The target is a DUF3977 family protein from Paenibacillaceae: MKYIEAGIGNRWWLRTEIEHADGTEEERRGAVGPIRIRSLYVRLWIGRRVYILDTRDGWKSGRKRQKRFKLVLGLCSF

The starting antibody Fv, numbered sequentially along each chain, is: VH: EVQLVESGGGLVQPGGSLRLSCAASGFTFSNYEMHWVRQAPGKGLEWVAYIDPEDGDTDYADSVKGRFTISADTSKNTAYLQMNSLRAEDTAVYYCSRSRSFIPDLRAFHYWGQGTLVTVSS VL: DIQMTQSPSSLSASVGDRVTITCRASQAIYRSLAWYQQKPGKAPKLLIYAADNLKSGVPSRFSGSGSGTDFTLTISSLQPEDFATYYCQSVSDDFTFGQGTKVEIK

A model of the two together, with the target as the first chain:
Amino acid sequence: MKYIEAGIGNRWWLRTEIEHADGTEEERRGAVGPIRIRSLYVRLWIGRRVYILDTRDGWKSGRKRQKRFKLVLGLCSF
Amino acid sequence: EVQLVESGGGLVQPGGSLRLSCAASGFTFSNYEMHWVRQAPGKGLEWVAYIDPEDGDTDYADSVKGRFTISADTSKNTAYLQMNSLRAEDTAVYYCSRSRSFIPDLRAFHYWGQGTLVTVSS
Amino acid sequence: DIQMTQSPSSLSASVGDRVTITCRASQAIYRSLAWYQQKPGKAPKLLIYAADNLKSGVPSRFSGSGSGTDFTLTISSLQPEDFATYYCQSVSDDFTFGQGTKVEIK
Repeated sequence: MKYIEAGIGNRWWLRTEIEHADGTEEERRGAVGPIRIRSLYVRLWIGRRVYILDTRDGWKSGRKRQKRFKLVLGLCSF
Repeated sequence: EVQLVESGGGLVQPGGSLRLSCAASGFTFSNYEMHWVRQAPGKGLEWVAYIDPEDGDTDYADSVKGRFTISADTSKNTAYLQMNSLRAEDTAVYYCSRSRSFIPDLRAFHYWGQGTLVTVSS
Repeated sequence: DIQMTQSPSSLSASVGDRVTITCRASQAIYRSLAWYQQKPGKAPKLLIYAADNLKSGVPSRFSGSGSGTDFTLTISSLQPEDFATYYCQSVSDDFTFGQGTKVEIK
């Protein structure tokens, strides 16, 4: 699976994280294809809360102990 | 490839101190939460502490609060566990582990180091 | 703090058996549960995340189910390499492990 992400409030603006069939992972700069969309998602850190929206997995929220603002827009690809 | 390598374990007397290191490579360190998990000989897993290196968020198990301090140096891609006032019950193999925080429901510990042994004994 | 209770503590089974391990959380953790396999002298290995998602590279005979407080790990046809200790873990607001379930050959 691949996770292609754009971030605001991060050290990176665009990256791809790849999980290989053998369970190993790598991280690469930029968007890496090919893309077979599995889902789209948004993650929002605001105050001490984290909100996560995924078109496949639905909605979730959680707590952080530190305040922050961070936004991640992403897609999960086969 | 993701790698986590623990170091700094050894033999120490009760009341003593020890500092463990977890050297990380193969990923952007500040994008993940780092954890310490310990296992006493013949016993189960016990979570110890976490840090988010990006904002310094931390938490600790009640059994180690006030005695242990987790920290991170993002310039060295390394997490640390400072262990003070050590007791015999702190004897364990200490693992470091990485979790994802940005995927729904996925704060699981995907990668583990090989562990470092801490023995607290007279 | 969330308490995680696994059962059974140990079990004996034969190759080819269907094995079921249960885990109960003291309060609702919804889908924030992981399963790990650990062999002697080795670090734990993630099997299942988010209650029912199989980590890449894990054999399809492993499956997870449950939501809320009651969770199950199933091995559909036990293989010789599956003799190990299995742990559940809350990954919600805390990171508490269950006590473990040792799976032994009968």

All structures and effects described here are model predictions, and none has been checked by experiment.

What does heavy p.Asp105Gly do in CDR-H3? Predicted binding is about unchanged, so the starting design remains the current lead. The aspartate only grazes target Lys60, and glycine makes no lasting contact. Light Ser32 also loses its hydrogen bond to that lysine, at no evident cost.

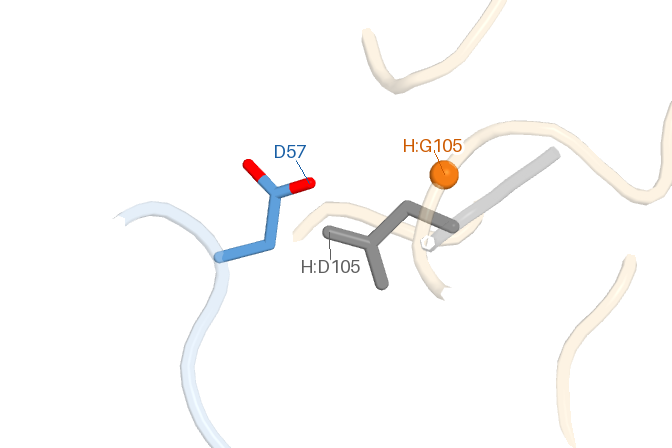
Heavy p.Asp105Gly near target Asp57, with the old binder overlaid on the new pose; close-ups show the old side chain gray, the new one orange and target residues blue. In every panel, a dashed line is a polar contact in that particular model; the description keeps to bonds found in a majority of the models.

How does heavy p.Tyr32Lys fare in CDR-H1? Predicted affinity stays level, and the swap is dropped. A hydrogen bond to target Glu17 becomes a salt bridge, but heavy Glu54 and Asp55 lose bridges to target Arg68 and Lys64, respectively, which may cancel any gain.

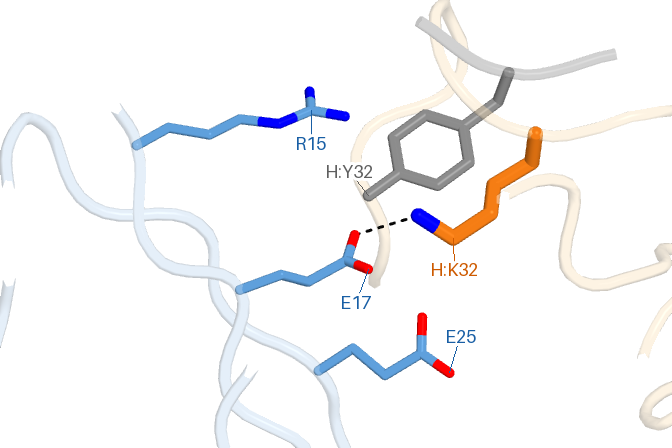
Heavy p.Tyr32Lys with target Arg15, Glu17 and Glu25.

What about heavy p.Thr28Arg, in the same loop? The modelled interface is no better or worse, and threonine stays. Arginine lies against target Glu27 and forms a salt bridge where threonine offers a hydrogen bond. Either polar partner seems adequate.

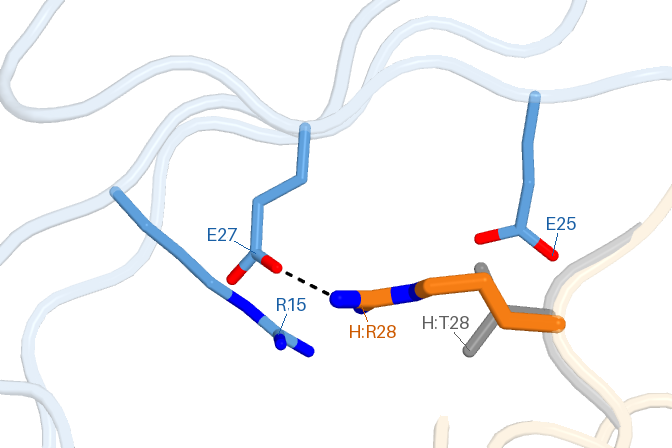
Heavy p.Thr28Arg with target Arg15, Glu25 and Glu27, the old binder overlaid on the new pose.

What follows from heavy p.Glu54Gln in CDR-H2? This step is predicted to bind about as well, leaving the current lead in place. Salt bridges to target Arg68 and Lys70 give way to a hydrogen bond with Lys70, while heavy Arg100 trades target Glu25 for Glu5. The charge at heavy position 54 appears dispensable, perhaps because neighboring aspartates serve the same basic patch.

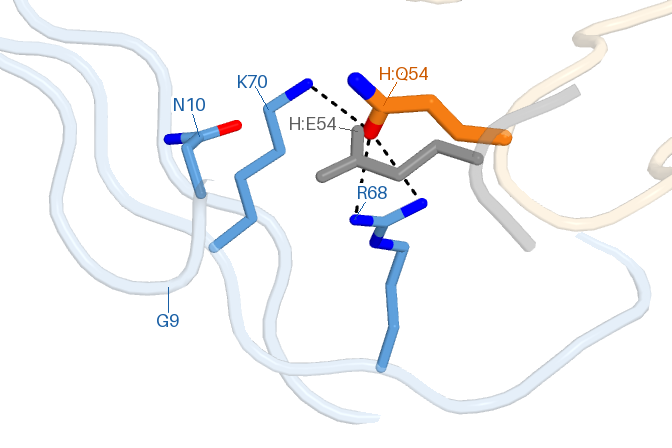
Heavy p.Glu54Gln with target Gly9, Asn10, Arg68 and Lys70.

Does light p.Ser32Thr, in CDR-L1, make a difference? Predicted affinity hardly moves, and serine is retained. Serine hydrogen-bonds to target Lys60, whereas threonine, with its extra methyl group, rests against it. Both small, neutral side chains are tolerated.

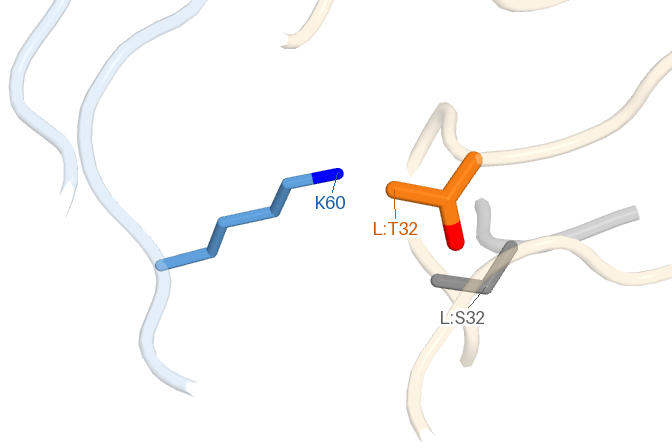
Light p.Ser32Thr with target Lys60.

How does heavy p.Ser101Tyr play out in CDR-H3? It is an equivalent predicted binder and is not kept. Serine merely brushes target Arg43 and Trp45. Tyrosine lies against Trp45 and hydrogen-bonds to Lys70, while its backbone bonds to Arg43. These contacts do not explain the lack of gain.

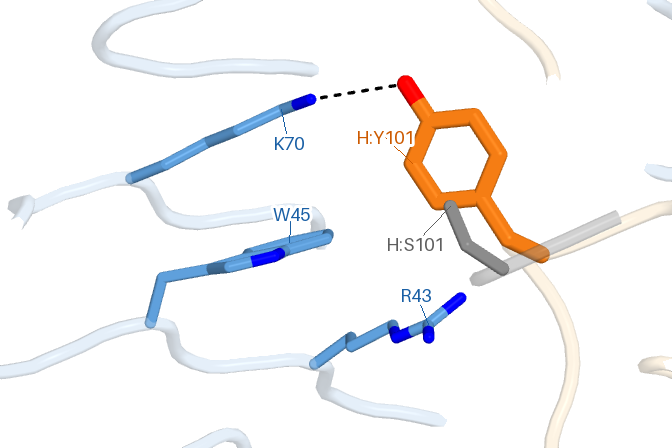
Heavy p.Ser101Tyr with target Arg43, Trp45 and Lys70.

What happens with heavy p.Leu106Phe, further along CDR-H3? The modelled interface improves, and this design becomes the current lead. Leucine has no stable contact, but phenylalanine settles against target Ile52 and Lys60. Its broad, flat ring plausibly suits the nonpolar surface of an isoleucine and a lysine's hydrocarbon stem. The light chain also gains contacts: Tyr49 hydrogen-bonds to target Tyr3, Lys55 pairs with target Glu25, and the Val91 backbone bonds to target Lys60.

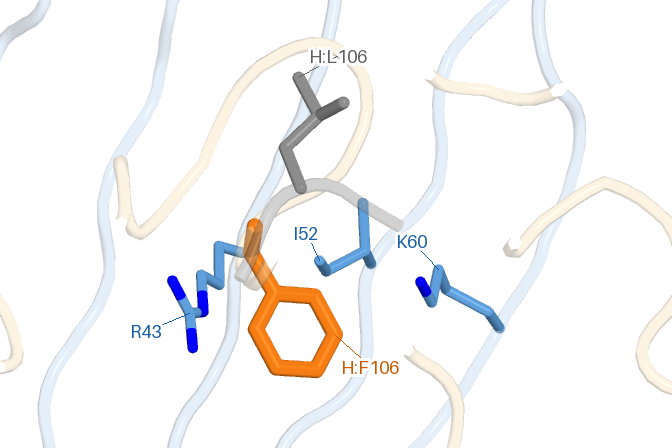
Heavy p.Leu106Phe with target Arg43, Ile52 and Lys60.

What is the effect of heavy p.Thr58Ile in CDR-H2? The design is predicted to bind better and takes over as the current lead, carrying Phe106 with it. Threonine scarcely reaches target Arg65, whereas the isoleucine's backbone hydrogen-bonds to it. Since the bond comes from the main chain, the side chain probably helps indirectly, by positioning the loop. Elsewhere, light Ser56 gains a bond to the backbone of target Met1, and heavy Asn31 leaves target Arg15.

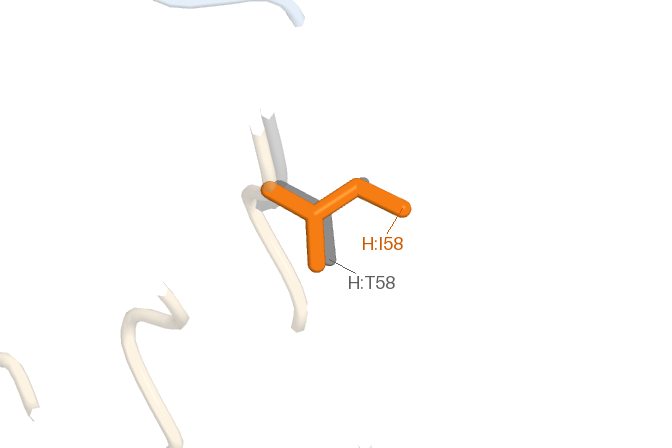
Heavy p.Thr58Ile, with no target residue close enough to draw.

Back in CDR-L1, what does light p.Ser32Asp do? Predicted affinity is much lower, and the swap is discarded. Serine only skims target Lys60 in the current lead. Aspartate forms a salt bridge with it, but the binder shifts, and heavy Val2 loses its backbone hydrogen bond to target Glu25. Given the earlier tolerance of threonine, the charge may be what disturbs the fit.

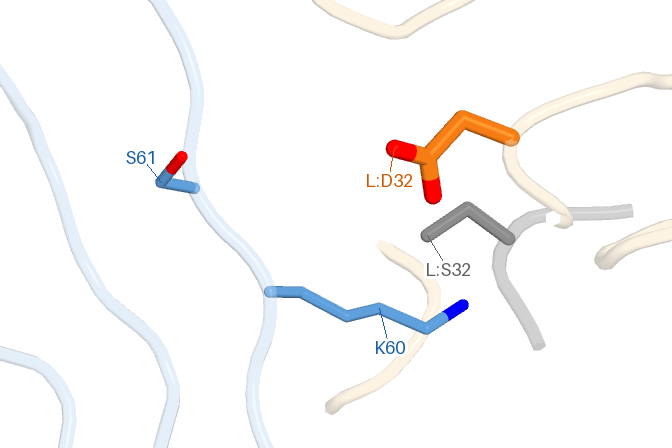
Light p.Ser32Asp with target Lys60 and Ser61.

How does heavy p.His110Arg fare near the end of CDR-H3? The modelled interface deteriorates sharply, so histidine stays. Its hydrogen bond to target Glu25 is replaced by salt bridges to Glu19 and Glu25, yet the pose moves and heavy Val2 comes away from Glu25. The charge suits these glutamates, but the longer side chain may not fit the existing arrangement.

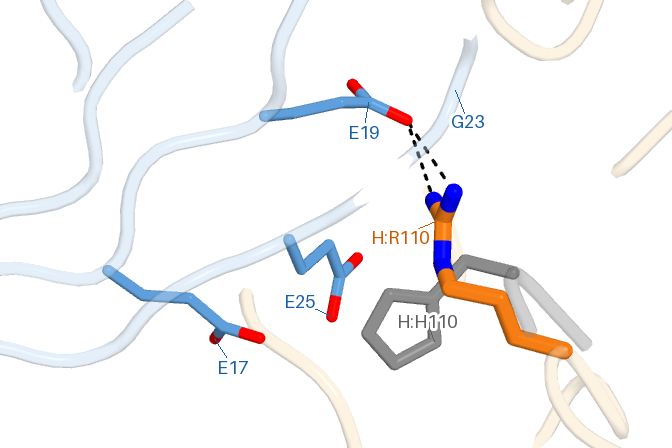
Heavy p.His110Arg with target Glu17, Glu19, Gly23 and Glu25.

And its neighbor, heavy p.Phe109Leu? This is a far poorer predicted binder and is set aside. Neither residue holds a contact with the target, but the binder repositions, breaking salt bridges from heavy Arg98 to target Glu17 and from heavy Asp55 to target Lys64. The ring may support CDR-H3 from within the antibody.

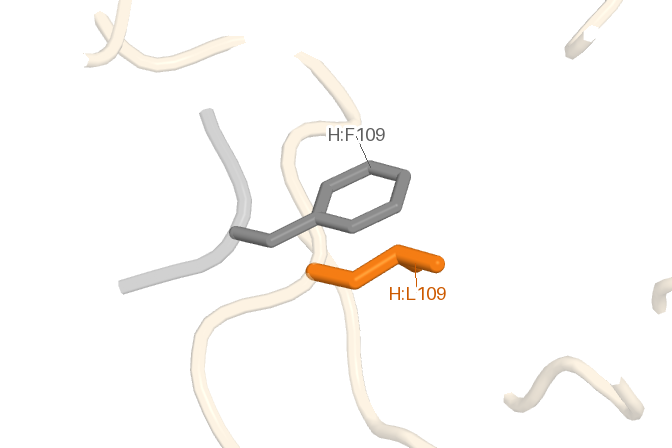
Heavy p.Phe109Leu, with no target residue close enough to draw.

What comes of heavy p.Phe106Ile? The design is predicted to bind much worse, and phenylalanine is kept. In the current lead, the ring nestles against target Ile52, Asp54 and the stretch from Asp57 to Lys60. Isoleucine, like leucine before it, finds no lasting contact, and heavy Arg100 loses touch with target Tyr41 and Arg43. Hydrophobicity alone seems insufficient here.

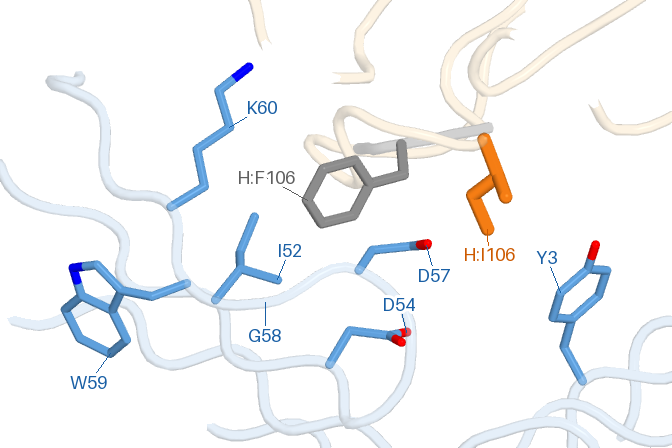
Heavy p.Phe106Ile with target Tyr3, Ile52, Asp54 and Asp57 through Lys60.

How does heavy p.Phe102Trp turn out, also in CDR-H3? Predicted affinity is far lower, and the current lead stands. Phenylalanine sits on a hydrophobic patch of target Trp45, Val50 and Ile52. Tryptophan lies instead against target Arg15, Lys70 and Val72 in an altered pose, suggesting that its larger ring system does not fit the original spot.

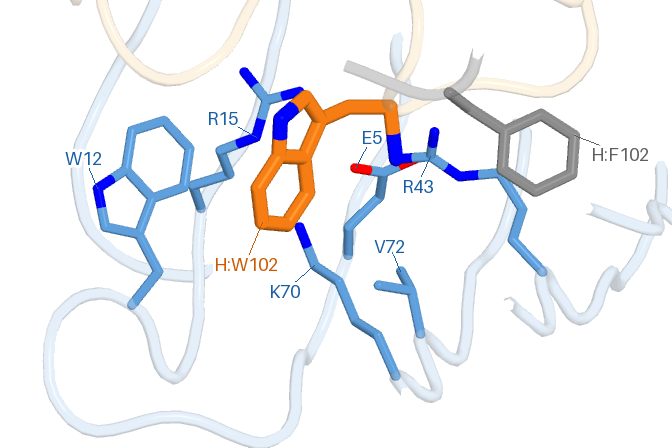
Heavy p.Phe102Trp with target Glu5, Trp12, Arg15, Arg43, Lys70 and Val72, the old binder overlaid on the new pose.

What does heavy p.Pro53Leu bring to CDR-H2? The modelled interface deteriorates greatly, and the swap is rejected. Neither side chain engages the target, yet the pose changes, and heavy Val2 and Thr28 lose backbone bonds to target Glu25 and Glu27, respectively. Proline's rigidity may hold this acidic loop in shape.

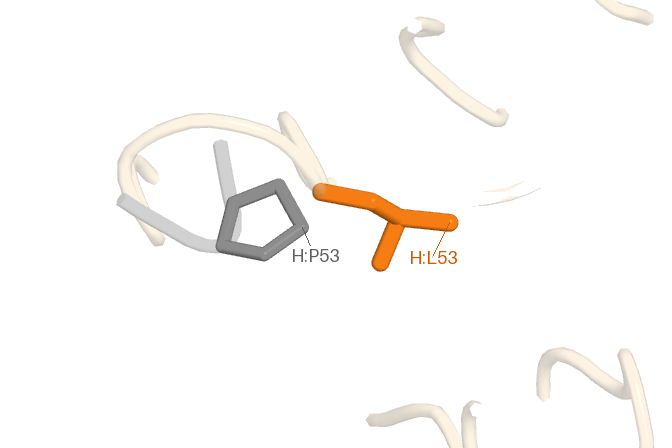
Heavy p.Pro53Leu, with no target residue close enough to draw.

Where does heavy p.Phe106His lead? It gives a much poorer predicted binder and is not adopted. Histidine leaves phenylalanine's site around target Ile52 and Lys60 to lie against target Tyr3, and heavy Glu33 loses its salt bridge to target Lys64. Although aromatic, histidine is probably too small and polar for that site.

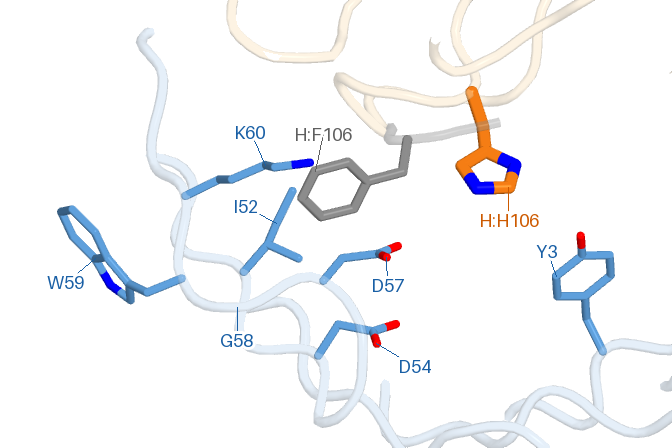
Heavy p.Phe106His with target Tyr3, Ile52, Asp54 and Asp57 through Lys60.

What results from heavy p.Ile103Val in CDR-H3? It is predicted to bind worse, so isoleucine remains. Isoleucine lightly touches target Val50, Lys60 and Arg63, while the shorter valine grazes only Lys60. A little nonpolar bulk is lost, though such faint contacts do not fully explain the decline.

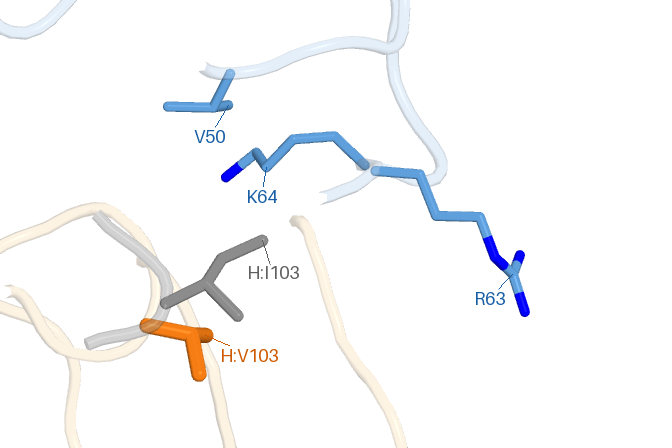
Heavy p.Ile103Val with target Val50, Arg63 and Lys64.

What does heavy p.Phe106Pro do? Predicted affinity is much lower, and the current lead is unchanged. Proline keeps none of the ring's contacts, the binder shifts, and heavy Asp55 loses its salt bridge to target Lys64. As with the other alternatives here, the missing broad, nonpolar ring is the likely cause, and proline may also distort the loop.

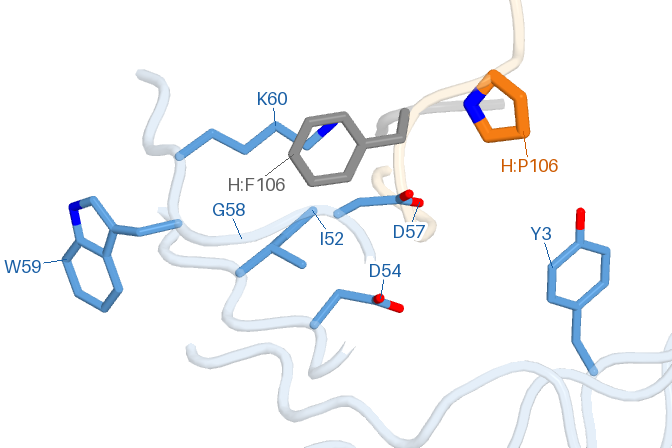
Heavy p.Phe106Pro with target Tyr3, Ile52, Asp54 and Asp57 through Lys60.

The best design overall combines heavy p.Leu106Phe and p.Thr58Ile. It is predicted to bind far better than the start, with moderate confidence in the modelled interface: VH: EVQLVESGGGLVQPGGSLRLSCAASGFTFSNYEMHWVRQAPGKGLEWVAYIDPEDGDIDYADSVKGRFTISADTSKNTAYLQMNSLRAEDTAVYYCSRSRSFIPDFRAFHYWGQGTLVTVSS VL: DIQMTQSPSSLSASVGDRVTITCRASQAIYRSLAWYQQKPGKAPKLLIYAADNLKSGVPSRFSGSGSGTDFTLTISSLQPEDFATYYCQSVSDDFTFGQGTKVEIK

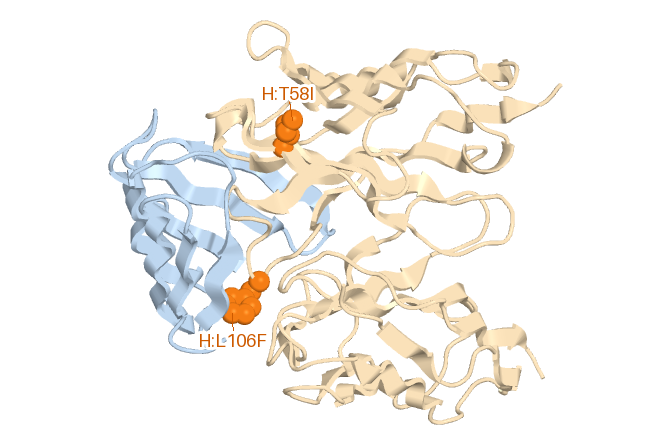
The final complex, with the target pale blue, the binder pale orange and side chains that differ from the start as orange spheres.

For this target, the predictions favor phenylalanines at heavy positions 102 and 106, covering the surface around target Trp45, Val50, Ile52 and Lys60, and isoleucines at heavy 58 and 103. Complementary charges flank this center. Heavy Asp52, Asp55, Asp57 and Asp59 face the target's basic Lys64–Arg68 loop, while heavy Arg98, Arg100 and Arg107 and light Lys55 meet the acidic surface of target Glu5, Glu17, Glu19 and Glu25. The backbone bond from heavy Val2 to target Glu25 also looks worth preserving, since it disappears in every large predicted decline.

The predictions favor keeping heavy Pro53, Phe109 and His110, and a small, neutral residue at light 32. They argue against enlarging heavy Phe102, replacing heavy Phe106 with an aliphatic or polar residue, or adding a salt bridge at the expense of the overall pose.